Interviewer: The target is a C-type lysozyme inhibitor domain-containing protein from Bacteroidota.

Target sequence: MRHTYLFVLLTFVATSISTSCIKEKETQPMSCVLETANAVFTEASIEVTYTLEVSGDYQVASFYYYDETGKVIIENPTGPSSITVALTNQKLLKAGAEGSVKTGAMKVSYTAQTNTNLYTGSDQCVQTTQ

Starting nanobody sequence: QVQLVESGGGLVQAGGSLRLSCAASGITSSILSMAWYRQDPGKQRALVARIYILGLTLYDDSVKGRFTISRDNAKNTVHLQMNSLKPEDTAVYYCNAWDSSTARHYWGQGTQVTVSS

Designer: The structures and binding effects here may be plausible, but all are computed, not measured.

Interviewer: Numbering each chain sequentially, take nanobody Leu32 to Phe in CDR1 with Leu56 to Met in CDR2. How well does this variant bind?

Designer: Probably far less well than the starting design, our parent. Leu32 rests against target Thr114, and Leu56 lies against target Gln113, hydrogen-bonding to it through the backbone. The variant has no reliable predicted placement. Either replacement might fit poorly, but their effects can't be separated.

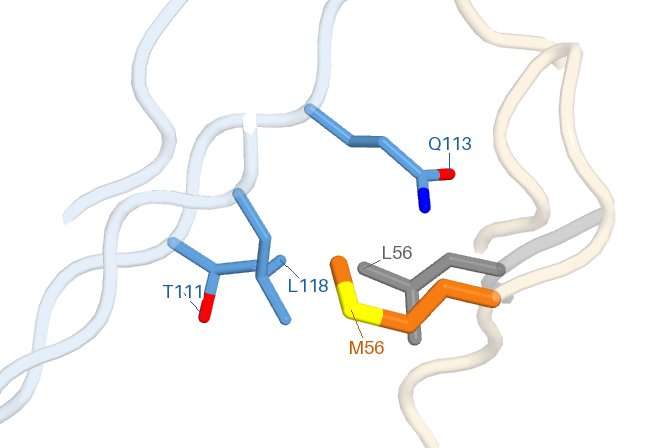
Leu56 to Met near target Thr111, Gln113 and Leu118, with the old side chain gray, the new one orange and target residues blue. The close-ups each come from a single predicted structure, whose polar contacts are dashed; the text goes by what most predictions agree on, which may be fewer bonds.

Interviewer: Does the CDR3 variant His105 to Tyr bind more tightly than the parent?

Designer: No, it is predicted to bind about as tightly. Both rings touch target Glu47 and hydrogen-bond to it, so Tyr seems to do the same job. We keep His.

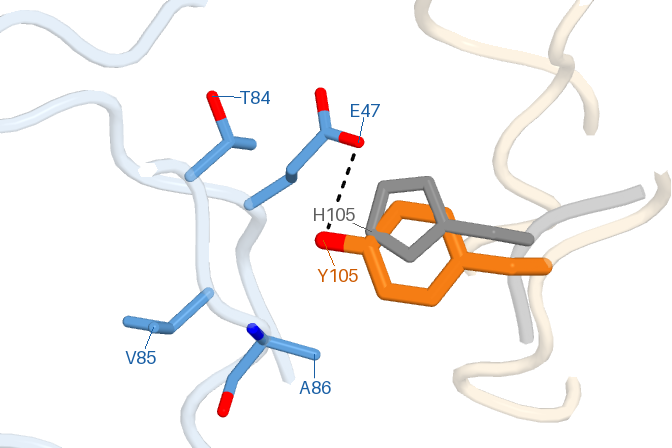
His105 to Tyr beside target Glu47, Thr84, Val85 and Ala86.

Interviewer: True or false: His105 to Arg changes binding very little.

Designer: False; predicted binding improves. Arg still lies against target Glu47, but a salt bridge replaces the hydrogen bond. Its dependable positive charge probably suits that carboxylate better than a mostly neutral His does. This variant becomes the parent.

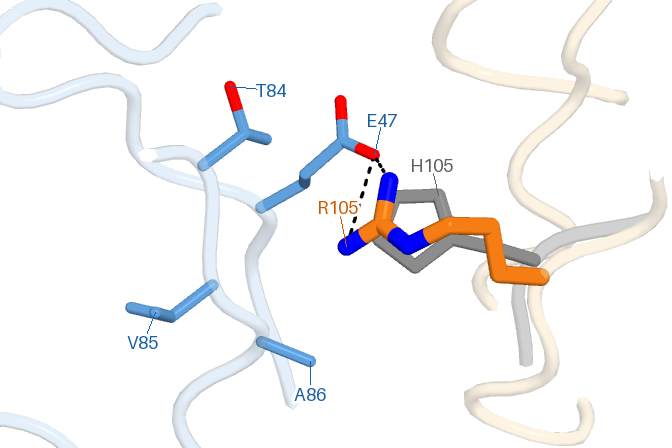
His105 to Arg beside target Glu47, Thr84, Val85 and Ala86.

Interviewer: What is the expected affinity change for Leu58 to Ser, in CDR2?

Designer: A large decrease. Leu58 covers target Thr49 and Thr111, strand residues whose methyl groups offer some nonpolar surface. With Ser, the binding position becomes uncertain; it is probably too small and polar to cover them. Leu stays.

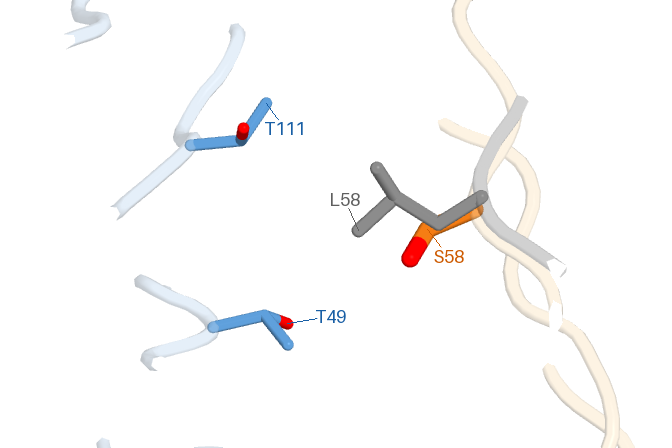
Leu58 to Ser with target Thr49 and Thr111.

Interviewer: How would Leu54 to Tyr, also in CDR2, change the interaction?

Designer: It would weaken it greatly, by the prediction. Leu54 nestles against Gln113 and Asn115, where a target strand runs into a loop. No trustworthy arrangement emerges with Tyr, perhaps because its broad, rigid ring fits badly there. The parent stands.

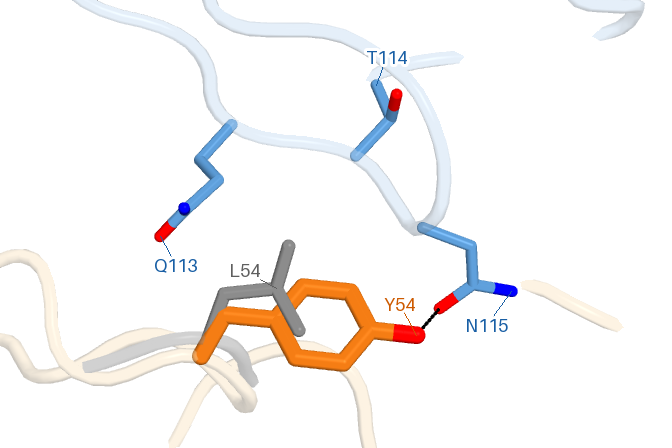
Leu54 to Tyr near target Gln113, Thr114 and Asn115.

Interviewer: After Trp98 to Ile in CDR3, how well does the nanobody bind?

Designer: Probably much less well. Trp98 spreads across target Ser45, Ile46, Glu47 and Ala86. Ile is also hydrophobic, yet the modelled complex becomes unreliable, suggesting that this patch needs the breadth of the indole ring. We retain Trp.

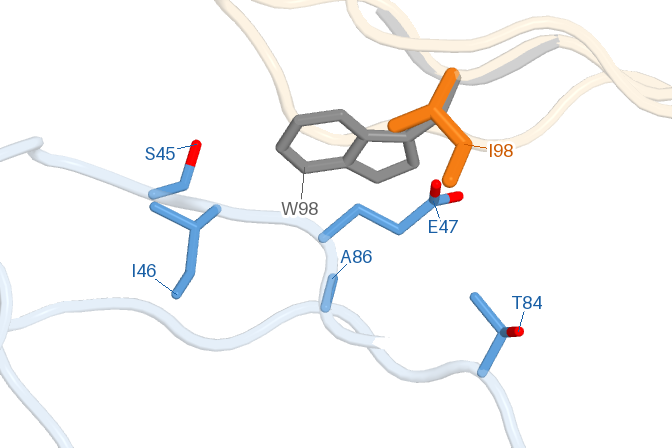
Trp98 to Ile, overlaid on the parent's pose, with target Ser45, Ile46, Glu47, Thr84 and Ala86.

Interviewer: Does the variant combining Ser33 to Tyr in CDR1 and Tyr52 to Ser in CDR2 bind more tightly?

Designer: No, far less tightly in the prediction, with no clear docking position. Ser33 hydrogen-bonds to target Glu47. Tyr52 hydrogen-bonds to the backbone of target Thr111 and leans on Ala112 and Gln113. Crowding near Glu47, losing the ring at 52, or both could be responsible. Neither mutation is kept.

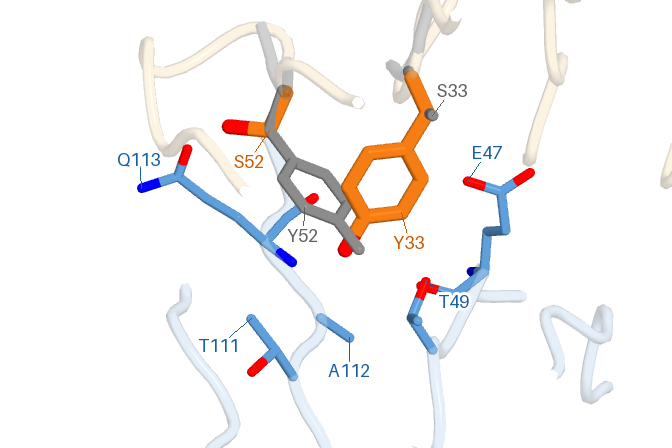
Ser33 to Tyr and Tyr52 to Ser, overlaid on the parent's pose, with target Glu47, Thr49, Thr111, Ala112 and Gln113.

Interviewer: True or false: Arg105 to Gln leaves binding nearly unchanged.

Designer: False; predicted binding deteriorates sharply, and the placement becomes doubtful. Neutral Gln cannot keep the salt bridge to target Glu47. Charge can't be the whole explanation, though, since His and Tyr are tolerated. Their rings may supply contact that a flexible amide doesn't. Arg remains.

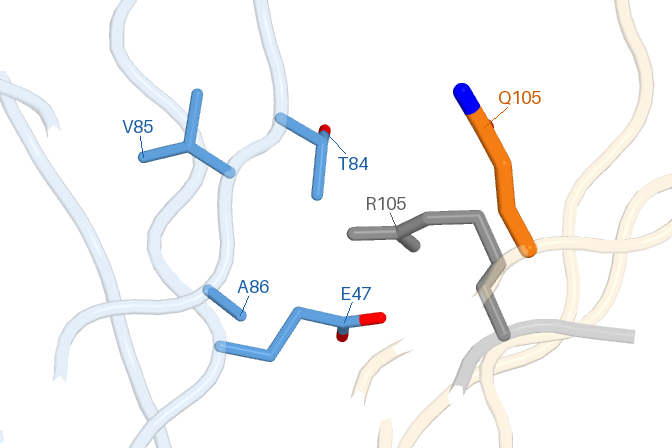
Arg105 to Gln beside target Glu47, Thr84, Val85 and Ala86.

Interviewer: What affinity change is expected for Leu54 to Met?

Designer: None to speak of. Met touches target Gln113 and Asn115 just as Leu does. Given the Tyr result, this spot seems to prefer a medium-sized, nonaromatic hydrophobic side chain. The parent keeps Leu.

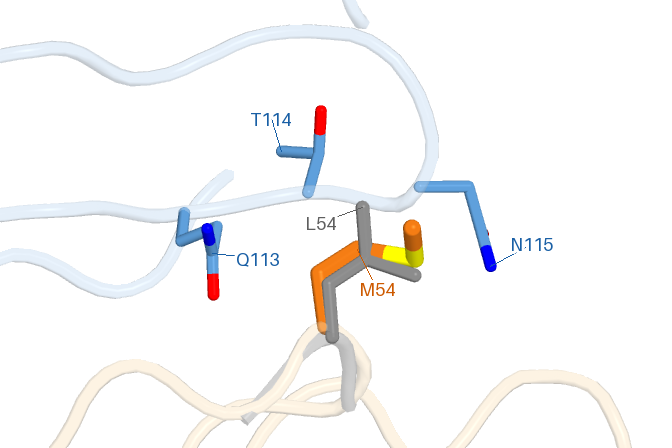
Leu54 to Met near target Gln113, Thr114 and Asn115.

Interviewer: How would Leu58 to Ile affect the interaction?

Designer: It likely wouldn't change it. Ile preserves the contact with target Thr49 and Thr111, consistent with a need for nonpolar bulk that Ser lacks. Nanobody Tyr52 also picks up a hydrogen bond to the backbone of target Glu47, without evident benefit. We stay with Leu.

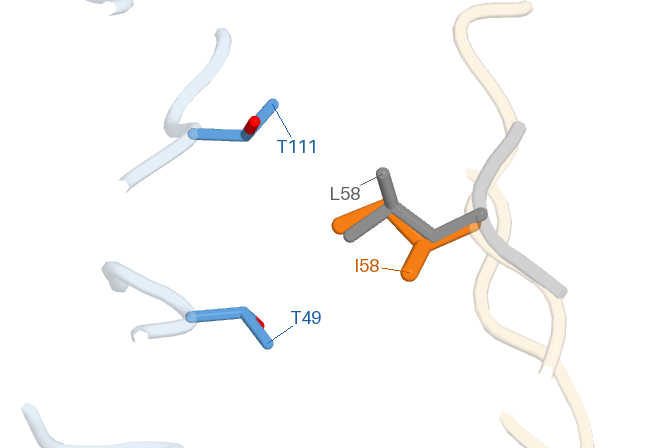
Leu58 to Ile with target Thr49 and Thr111.

Interviewer: After Arg50 to Tyr in CDR2, how well does it bind?

Designer: Probably far less well. Arg50 forms a salt bridge with target Glu47, and both touches and hydrogen-bonds to target Thr84. With Tyr, the model can't place the nanobody with any assurance. A neutral ring presumably cannot reproduce that mix of charge and hydrogen bonding, so Arg stays.

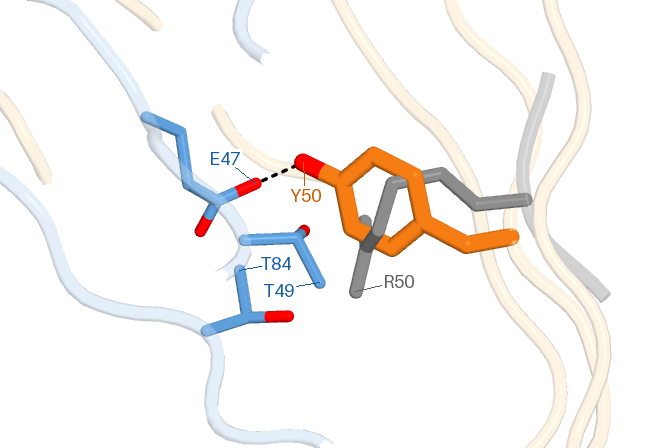
Arg50 to Tyr among target Glu47, Thr49 and Thr84.

Interviewer: Does the Leu56 to Val variant bind more tightly than the parent?

Designer: Yes, more tightly, as predicted. Val keeps the backbone hydrogen bond and contact with target Gln113, and also touches target Leu118. Nearby, nanobody Leu54 gains a backbone hydrogen bond to Gln113, while Tyr52 gains a hydrogen bond to target Thr49 and contact with Thr111. The shorter side chain may let CDR2 settle more snugly. This is the new parent.

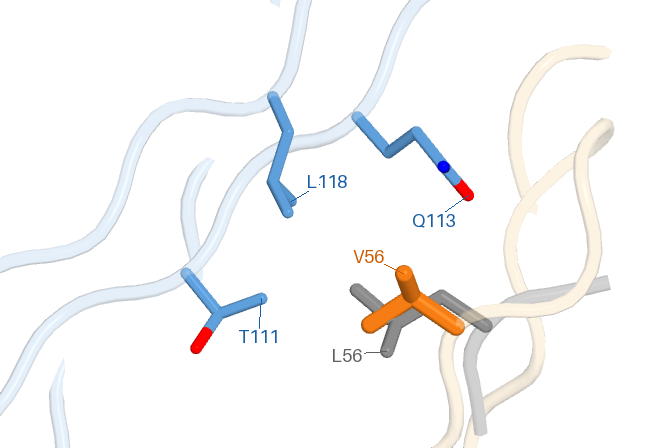
Leu56 to Val near target Thr111, Gln113 and Leu118.

Interviewer: True or false: Tyr52 to Asn with Leu58 to Asn makes little difference.

Designer: False; computed binding falls steeply, and no dependable complex emerges. Tyr52 hydrogen-bonds to target Thr49 and the Thr111 backbone while lying along Thr111 to Gln113, and Leu58 covers both threonines. Small amides probably leave this surface poorly covered, though I can't apportion the loss. We keep neither.

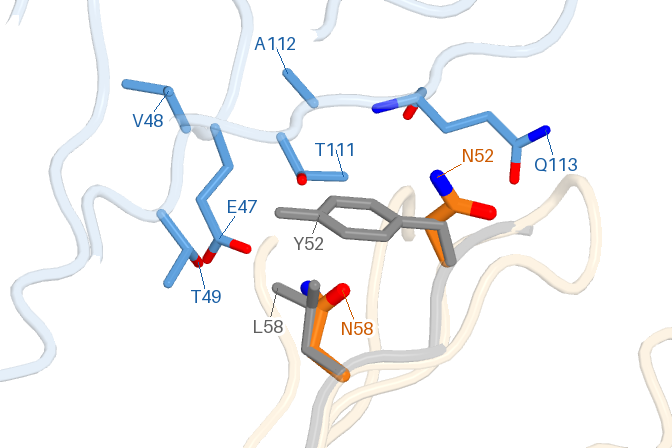
Tyr52 to Asn and Leu58 to Asn, overlaid on the parent's pose, with target Glu47, Val48, Thr49, Thr111, Ala112 and Gln113.

Interviewer: What is the expected affinity change for Leu32 to Gln with Tyr52 to Phe?

Designer: An increase. Gln32 trades Leu's contact with target Thr114 for a hydrogen bond to Asn115, a natural partner for an amide. Phe52 gives up the hydroxyl's hydrogen bonds but still lies along target Thr111, Ala112 and Gln113, suggesting that the ring matters more than the hydroxyl. Neither mutation can take the credit alone, and both enter the parent.

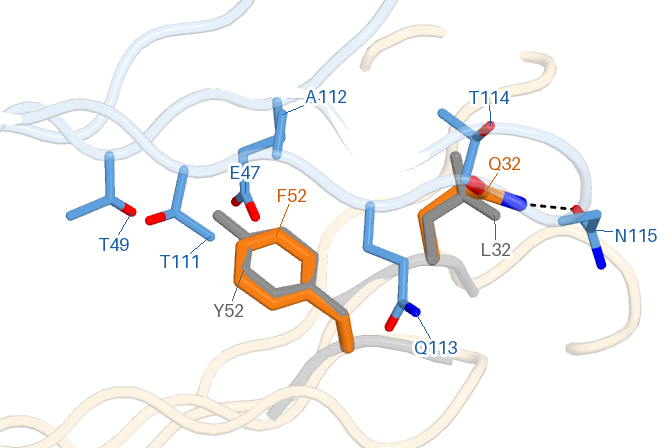
Leu32 to Gln and Tyr52 to Phe with target Glu47, Thr49 and Thr111 through Asn115.

Interviewer: How would Leu58 to Met with Arg105 to Asn change the interaction?

Designer: It is predicted to weaken it severely, leaving the binding geometry unresolved. Asn cannot make Arg105's salt bridge to target Glu47, which echoes the Gln result. Met might also sit less well than Leu on target Thr49 and Thr111, but this pairing can't tell us. The parent is unchanged.

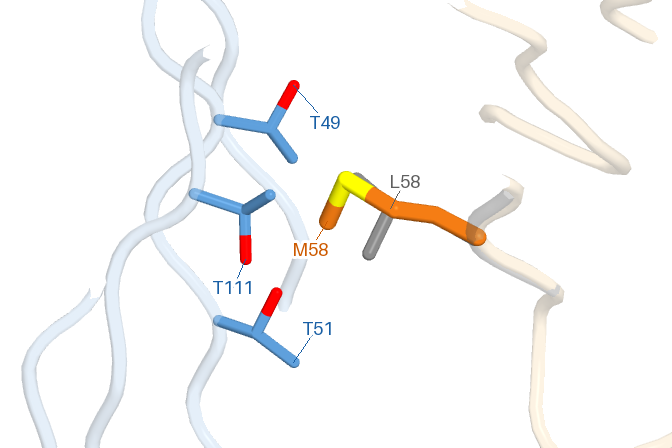
Leu58 to Met, overlaid on the parent's pose, with target Thr49, Thr51 and Thr111.

Interviewer: After Ser33 to Gly with Arg50 to Asn, how well does it bind?

Designer: Probably much less well, with no convincing placement. Both original residues engage target Glu47, Ser33 by a hydrogen bond and Arg50 by a salt bridge, and Arg50 also hydrogen-bonds to target Thr49 and Thr84. Gly has no hydroxyl and Asn is short and neutral, so either could hurt. Both are dropped.

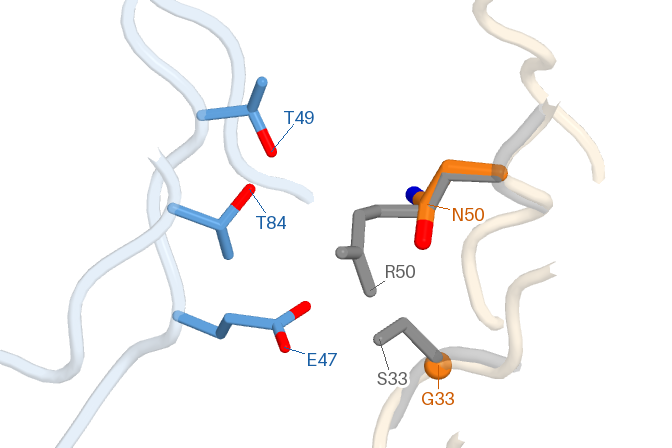
Ser33 to Gly and Arg50 to Asn, overlaid on the parent's pose, with target Glu47, Thr49 and Thr84.

Interviewer: Which design is best overall?

Designer: The one carrying Leu32 to Gln, Tyr52 to Phe, Leu56 to Val and His105 to Arg. It is predicted to bind far better than the starting nanobody, with a confidently modelled interface.

Its sequence is: QVQLVESGGGLVQAGGSLRLSCAASGITSSIQSMAWYRQDPGKQRALVARIFILGVTLYDDSVKGRFTISRDNAKNTVHLQMNSLKPEDTAVYYCNAWDSSTARRYWGQGTQVTVSS

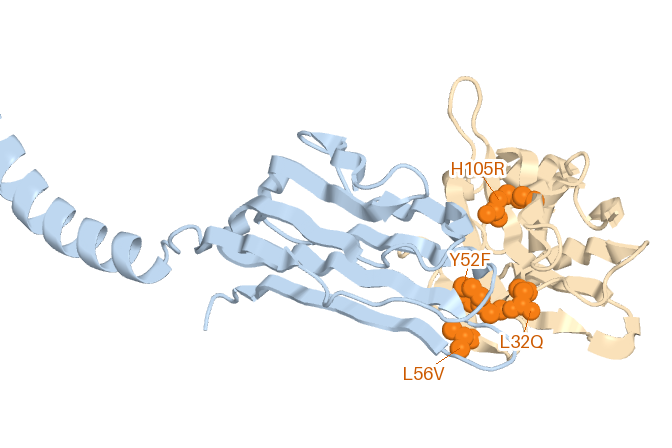
The whole final complex, with the target pale blue, the nanobody pale orange and side chains that differ from the start as orange spheres.

Interviewer: What does this target want from a binder?

Designer: The predictions favor surrounding target Glu47 with positive charges and hydrogen-bond donors, here nanobody Arg50, Arg105 and Ser33. Beside them, they favor a broad ring, Trp98, over target Ser45 to Glu47 and Ala86.

Along target Thr111 to Gln113, they favor well-fitted nonpolar side chains on the nanobody: an aromatic ring at 52, Leu or Met at 54, compact Val at 56, and Leu or Ile at 58, which also covers target Thr49. The backbone of nanobody residues 54 to 56 hydrogen-bonds to Gln113, and Gln32 offers target Asn115 a polar partner, though its separate value is unknown.

The predictions argue against Tyr at 50 or 54, Gln at 105, and shrinking Trp98 to Ile or Leu58 to Ser. Small polar residues at 52 and replacements for Ser33 also look risky, but that evidence comes only from paired mutations.